The target was a bacterial STAS domain-containing protein.

Target sequence: MVSITCEEHDGVIVMSVDGEFFLDSIDYAEEMWKKQVAKRPKVIGINCKNIKFVDSSAIGILVKFLHSAMRAHIEMIIYDLSGTILNVFKTAKLGNFFNIMNGKQFEKIYLQQGRRGPHKK

Starting binder sequence: MKEITFEELLEIDDVTFEDIFFFLISNALEIAKESLSPEDREILLQFAEKAYENFTKYEGESEEMRELFLKLVDKLKKN

Predicted starting complex, target first:
């Protein structure tokens, strides 16, 4: 069973995926994704830290999300991908299509707030 | 046989899960043409077997997908 929660940070949406992601999860995941795209964010981050198990369905939905993001001009980031999932990405050479980073890097680049130059009021 | 590259996938306006699964297997087939370690071959085979199983559950039986999948399995098992 999978749980997806979404948080907004001024043009950045974080979709946190928790649990087991199999074929029976793909329609739910797509529904959640479409709701976020409708908000017209600049960035959607997929937080994979708490994913326990996946199969090809999870990989497939991520490809479908990437297609959607590219056509909507949204930057899609996958972060904290690890373990067996990361190995499949590497072996299937899918990593070349995705922007993958760790969560601390994601937070530094995309969730840092209040930064303005001294001449901007 | 419906082999789909990522670039071809991007040109489809309303991509479906059918298109996605064809891409996943097509991508695996392209990788299978390369020299792979025994471990990588097994990872790729298990990935592809599950993808074919999930395609059939979601889309039903497809002669075109079966042919693509069997071509991939043949390629992976011969090396």
């Amino acid at each position: 069973m999978v749980s997806i929660t979404c948080e907004e940070h001024d043009g950045v949406i974080v979709m946190s995926v928790d649990g087991e992601f199999f074929l029976d999860s793909i329609d739910y995941a797509e529904e959640m994704w479409k709701k976020q795209v409708a908000k017209r964010p600049k960035v959607i981050g997929i937080n994979c830290k708490n994913i326990k198990f996946v199969d090809s369905s999870a990989i497939g939905i991520l490809v479908k999300f990437l297609h959607s993001a590219m056509r909507a001009h949204i930057e899609m980031i996958i972060y904290d991908l690890s373990g067996t999932i990361l190995n499949v990405f590497k072996t299937a050479k899918l990593g070349n299509f995705f922007n993958i980073m760790n969560g601390k890097q994601f937070e530094k680049i995309y969730l840092q707030q209040g930064r303005r130059g001294p001449h901007k009021k | 046989m419906k082999e789909i590259t990522f670039e071809e996938l991007l040109e489809i306006d309303d991509v479906t899960f059918e298109d996605i699964f064809f891409f996943l297997i097509s991508n695996a087939l392209e990788i299978a043409k390369e020299s792979l370690s025994p471990e990588d071959r097994e990872i790729l085979l298990q990935f592809a077997e599950k993808a074919y199983e999930n395609f059939t559950k979601y889309e039903g039986e497809s002669e075109e997908m079966r042919e693509l999948f069997l071509k991939l399995v043949d390629k992976l098992k011969k090396n």

All structures and binding changes here were predicted by a computational model, and none was observed experimentally.

## Step 1: positions 34 and 57

Binding was assessed with binder glutamate 34 changed to aspartate and lysine 57 to tyrosine; the variant was predicted to bind far less strongly than the template (the best design so far, here the starting binder). Glu34 had formed a salt bridge with target Lys93, and Lys57 had rested on target Leu23. The variant had no reliable pose, so neither replacement could be singled out.

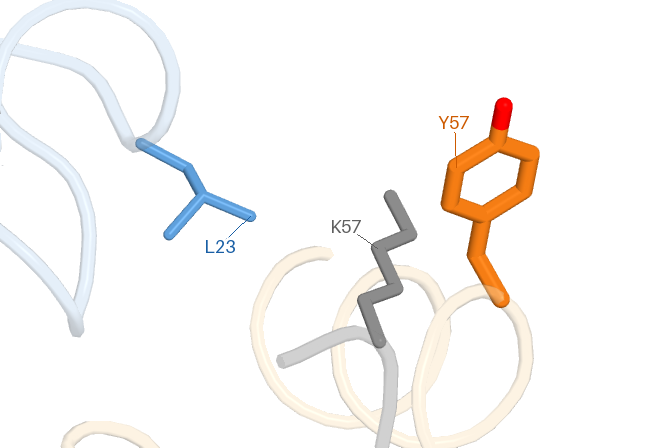
Lysine 57 to tyrosine beside Leu23, with the old side chain gray, the new one orange and target residues blue. The close-ups each come from a single predicted structure, whose polar contacts are dashed; the text follows the consensus of the predictions, so the two can differ.

## Step 2: positions 17 and 47

The variant with binder phenylalanine 17 changed to leucine and phenylalanine 47 to isoleucine was expected to bind far less tightly than the template. Phe17 had lain against target Ile26, Ile61 and Lys64, and Phe47 against target Ser56, Ile59 and Val88. Smaller side chains may have underfilled these sites, but the pose was too uncertain to tell.

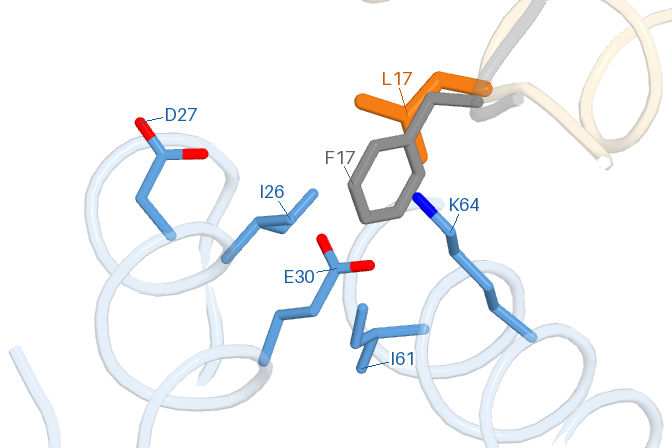
Phenylalanine 17 to leucine, with target Ile26, Asp27, Glu30, Ile61 and Lys64.

## Step 3: position 47

With binder phenylalanine 47 changed to leucine, predicted binding was severely impaired. Leu47, in the third helix, still touched target Ser56 but no longer reached Ile59 or Val88, and binder Glu34 lost its salt bridge. The ring was probably needed to span this hydrophobic patch.

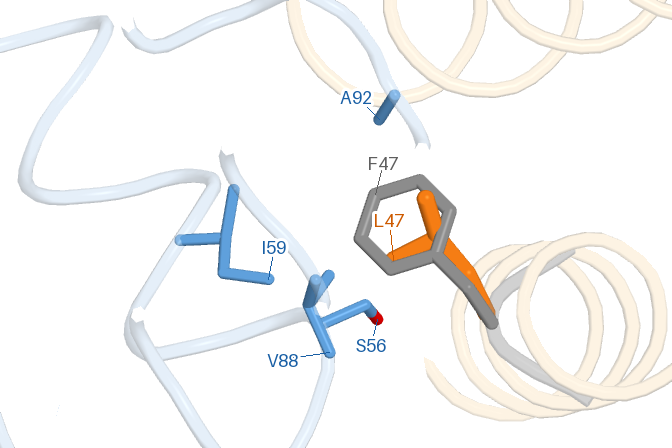
Phenylalanine 47 to leucine, with target Ser56, Ile59, Val88 and Ala92.

## Step 4: positions 10 and 17

Changing binder leucine 10 to methionine and phenylalanine 17 to tryptophan produced tighter modelled binding than the template. Met10 kept leucine's contacts with target His67, Met70 and Arg71. Trp17, in the second helix, added target Gly60 to the old contacts, plausibly because glycine left room for a broader ring. Elsewhere, binder Lys50 gained a backbone hydrogen bond to target Ser56, and binder Phe23 lost target Leu94. Both replacements entered the template, their separate contributions unknown.

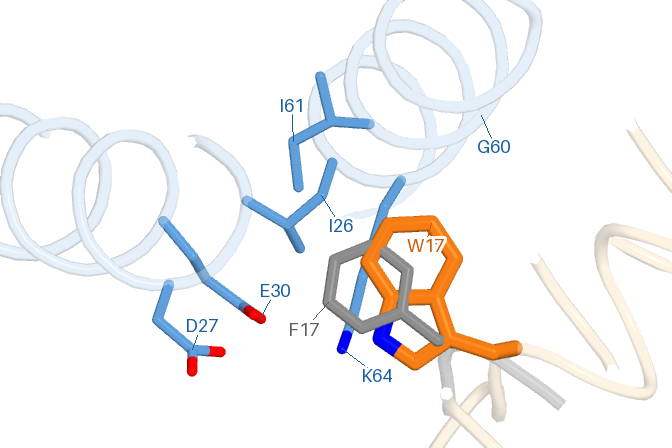
Phenylalanine 17 to tryptophan, with target Ile26, Asp27, Glu30, Gly60, Ile61 and Lys64.

## Step 5: position 13

Assessed next was binder aspartate 13 to glutamate, a variant predicted to bind about as strongly as the template. This loop residue traded its salt bridge with target Arg71 for simple packing, perhaps offset by new contacts elsewhere. Asp13 stayed.

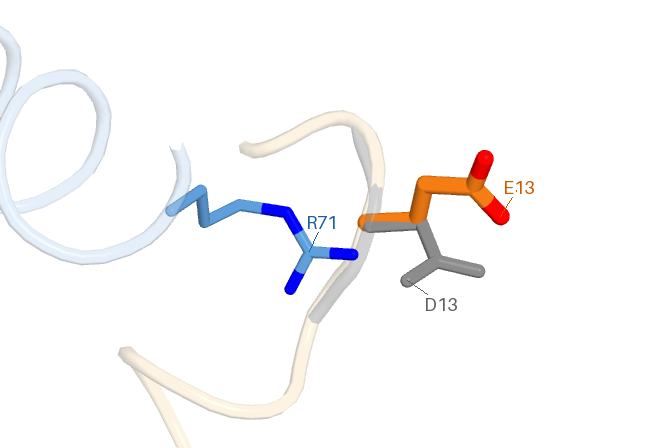
Aspartate 13 to glutamate, with target Arg71.

## Step 6: position 44

The leucine 44 to aspartate variant of the binder was computed to bind far less tightly than the template. Leu44, in the third helix, had packed against target Thr91 and Ala92. The binder now sat differently, with Asp44 hydrogen-bonded to target His67 and paired with Arg71. Burying a charge at the original site was probably too costly.

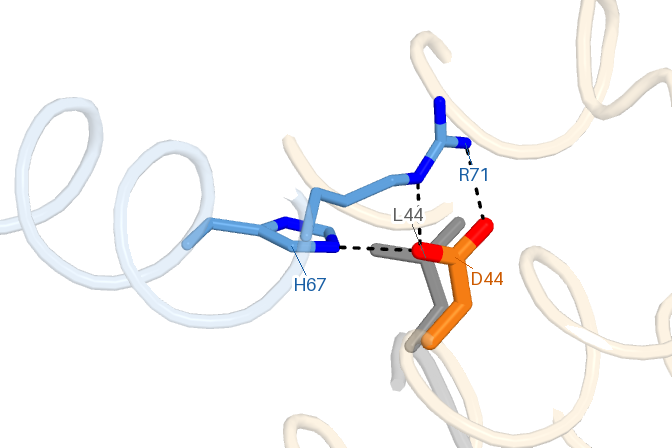
Leucine 44 to aspartate, with target His67 and Arg71 and the old binder laid onto the new pose.

## Step 7: position 58

With binder tyrosine 58 changed to lysine, predicted binding was improved. Tyr58, in the third helix, had hydrogen-bonded to target Asp27. Lysine formed a salt bridge there while still lying against target Leu23 and Ile26, and binder Leu24 picked up target Ile59. A charged tip on a nonpolar stem seemed to suit this mixed surface, and Lys58 joined the template.

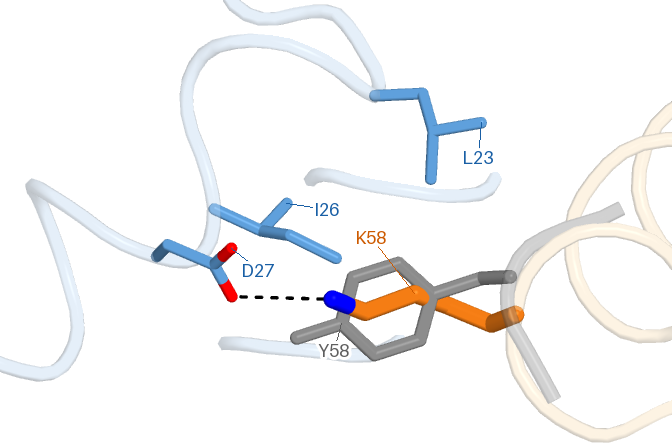
Tyrosine 58 to lysine, with target Leu23, Ile26 and Asp27.

## Step 8: positions 31 and 51

Changing binder isoleucine 31 to valine and alanine 51 to serine gave modelled binding roughly equivalent to the template's. Val31 still met target Ala92 and Lys93, and Ser51 kept the backbone hydrogen bond to target Ser56 without adding one through its hydroxyl. Extra packing appeared elsewhere, but neither replacement was kept.

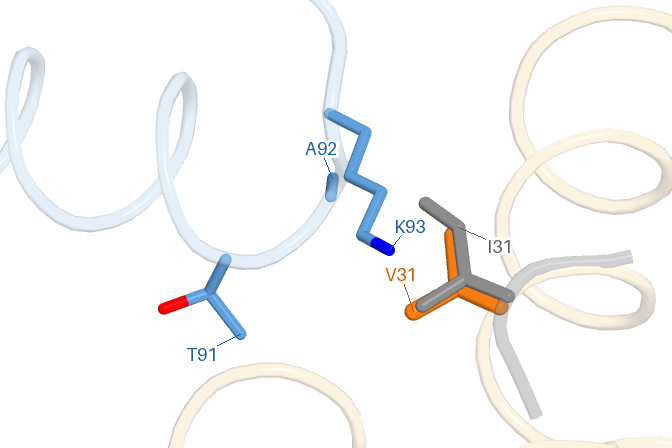
Isoleucine 31 to valine, with target Thr91, Ala92 and Lys93.

## Step 9: position 15

When binder valine 15 to proline was assessed, the variant was expected to bind about as strongly as the template. Proline held on to target His67 but lost Lys64, suggesting that this loop contact mattered little. Val15 remained.

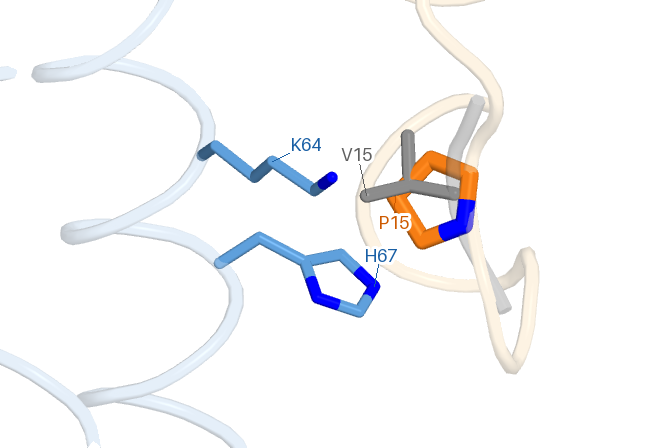
Valine 15 to proline, with target Lys64 and His67.

## Step 10: position 31

The binder carrying only isoleucine 31 to valine was predicted to bind about as tightly as the template. Contacts from this second-helix position to target Ala92 and Lys93 persisted, so isoleucine's extra carbon appeared dispensable. The template was unchanged.

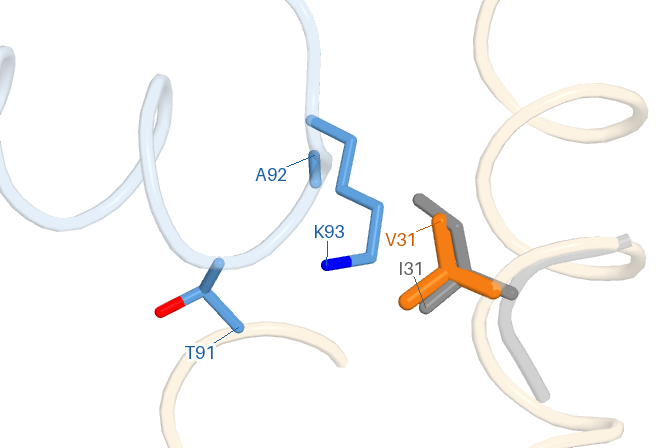
Isoleucine 31 to valine as a single replacement, with target Thr91, Ala92 and Lys93.

## Step 11: position 12

With binder isoleucine 12 changed to leucine, computed binding was essentially preserved. This loop residue bonded to target His67 through its backbone, which either side chain allowed. Binder Met10 lost its backbone hydrogen bond to target Arg71 at no evident cost. Ile12 stayed.

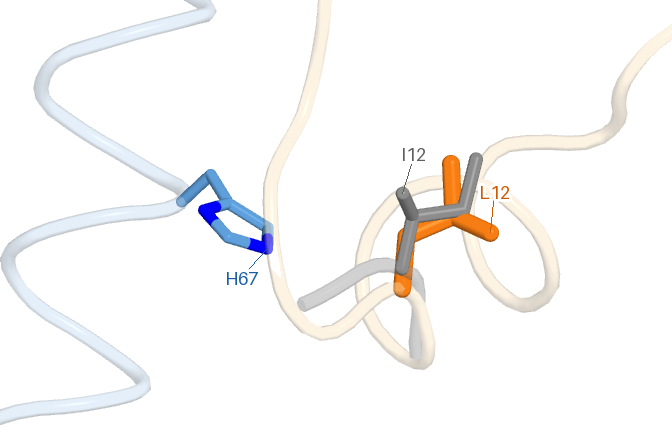
Isoleucine 12 to leucine, with target His67.

## Step 12: position 44

Changing binder leucine 44 to methionine produced predicted binding comparable to the template's. Methionine covered target Thr91 and Ala92 as leucine had. Together with the aspartate result, this suggested that nonpolar character mattered more than exact shape. Leu44 was retained.

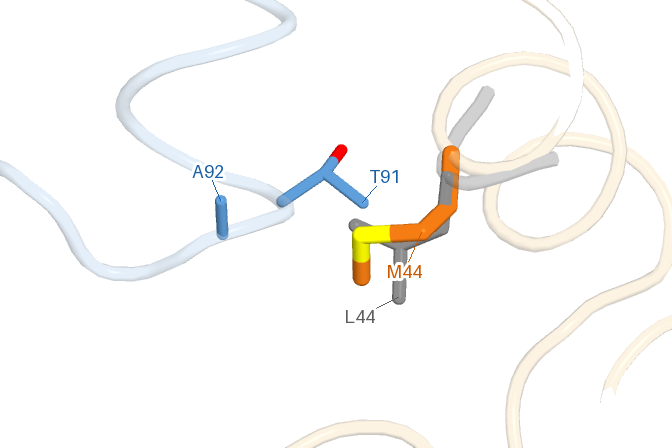
Leucine 44 to methionine, with target Thr91 and Ala92.

## Step 13: positions 6 and 50

Binder phenylalanine 6 to tyrosine and lysine 50 to leucine were assessed together; the variant was modelled to bind less strongly than the template. Tyr6, in the first helix, kept target Leu66 and Phe97 but lost Met70, while Leu50 lost contact with target Asp55. Binder Asn54 also gave up its hydrogen bond to target Ser57. A hydroxyl on a hydrophobic patch or a leucine at a polar site could have been responsible, and both were dropped.

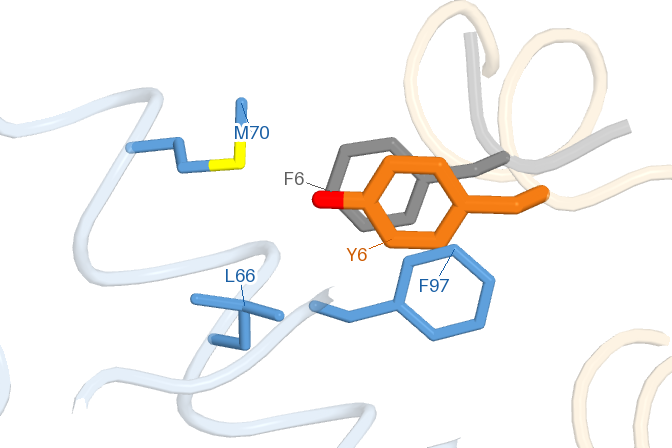
Phenylalanine 6 to tyrosine, with target Leu66, Met70 and Phe97.

## Step 14: position 20

The isoleucine 20 to glutamine variant of the binder was expected to bind far less tightly than the template. Ile20, in the second helix, had packed against target Gly60, Val63 and Lys64. Glutamine kept only Gly60 and hydrogen-bonded to the backbone of target Ile61, while nearby binder residues also lost contacts. The new bond apparently could not make up for the hydrophobic packing.

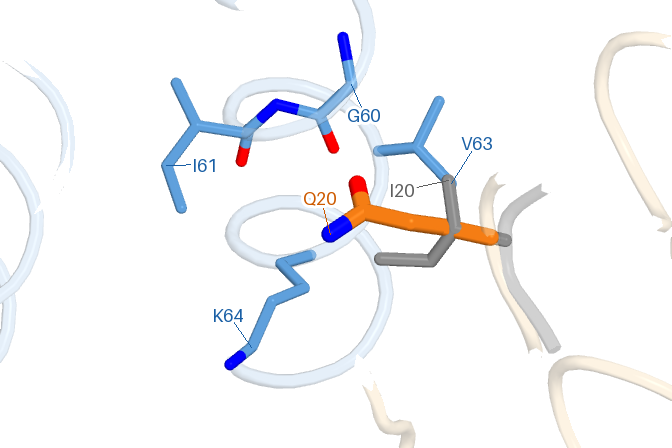
Isoleucine 20 to glutamine, with target Gly60, Ile61, Val63 and Lys64.

## Step 15: position 50

With binder lysine 50 changed to aspartate, predicted binding was improved. Asp50, in the third helix, kept the backbone bond to target Ser56 and added hydrogen bonds to that serine's side chain and backbone. These probably outweighed the like charge of nearby target Asp55. Elsewhere, binder Ile43 reached target Asn87 and binder Phe55 reached target Gly60, though binder Asn54 lost its bond to target Ser57. This variant became the template.

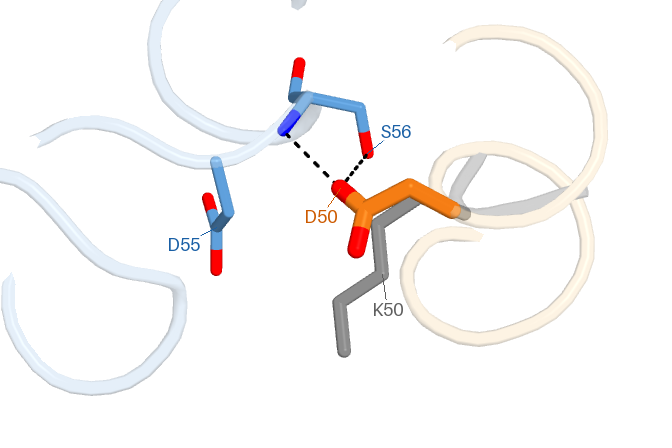
Lysine 50 to aspartate, with target Asp55 and Ser56.

## Step 16: positions 12 and 15

Changing binder isoleucine 12 to tryptophan and valine 15 to tyrosine gave looser computed binding than the template. Trp12 kept the backbone bond to target His67, and Tyr15 touched target Lys64 as well as His67. However, binder Ile20 lost target Gly60, and binder Asn54 lost target Leu23. Added bulk in the loop may have shifted the helices, and neither replacement was kept.

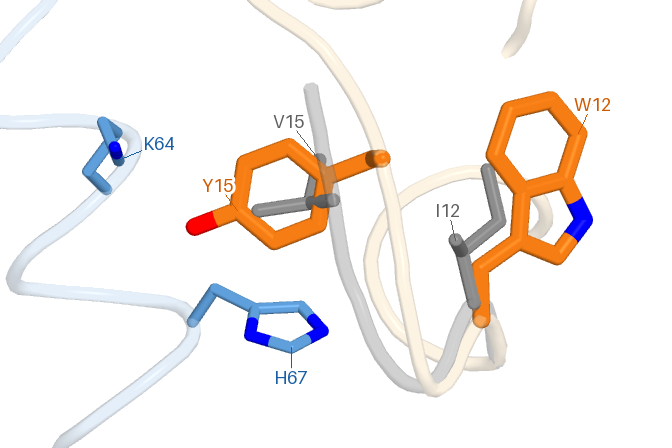
Valine 15 to tyrosine and isoleucine 12 to tryptophan, with target Lys64 and His67.

## Step 17: position 12

Binder isoleucine 12 to leucine was reassessed on the current template; the variant was predicted to bind about as strongly. Its backbone now bonded to target Arg71 as well as His67, without evident benefit, so Ile12 stayed.

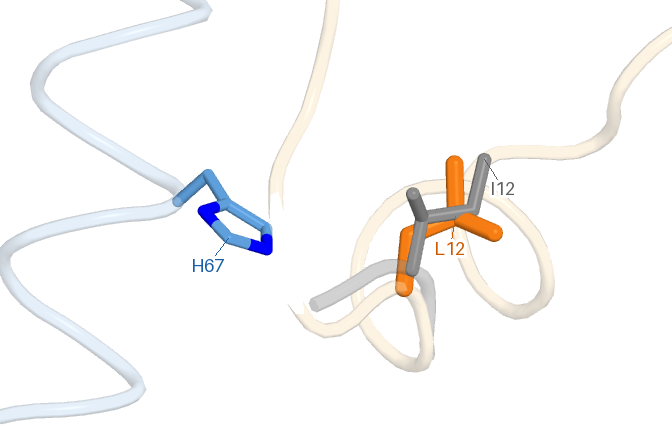
Isoleucine 12 to leucine on the current template, with target His67.

## The design and its target

The best design came from step 15 and carried Met10, Trp17, Asp50 and Lys58. It was predicted, with a confidently modelled interface, to bind far more tightly than the starting binder.

Final binder sequence: MKEITFEELMEIDDVTWEDIFFFLISNALEIAKESLSPEDREILLQFAEDAYENFTKKEGESEEMRELFLKLVDKLKKN

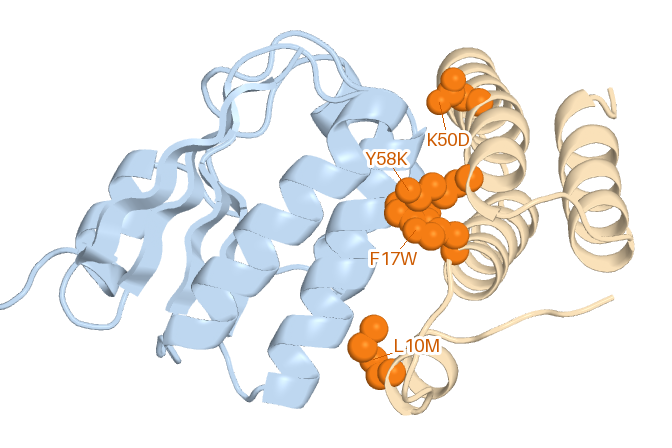
The whole final complex, with the target pale blue, the binder pale orange and side chains that differ from the start as orange spheres.

The predictions favored a hydrophobic core: phenylalanine at binder position 47 over target Ile59 and Val88, isoleucine at 20 against target Gly60 and Val63, and leucine or methionine at 44 on target Thr91 and Ala92. A large ring at binder position 17 seemed to suit target Ile26, Gly60 and Ile61, although it was never tested alone. At the polar sites, they favored a short hydrogen-bond acceptor at binder position 50 for target Ser56 and a positive charge at 58 for target Asp27.

Conservative replacements at binder positions 12, 13 and 31, and proline at 15, made little predicted difference. The model disfavored a smaller side chain at 47, glutamine at 20 and a negative charge at 44. It also disfavored paired aromatics at 12 and 15, and the combinations Tyr6 with Leu50, Asp34 with Tyr57, and Leu17 with Ile47, without showing which member of each pair was responsible.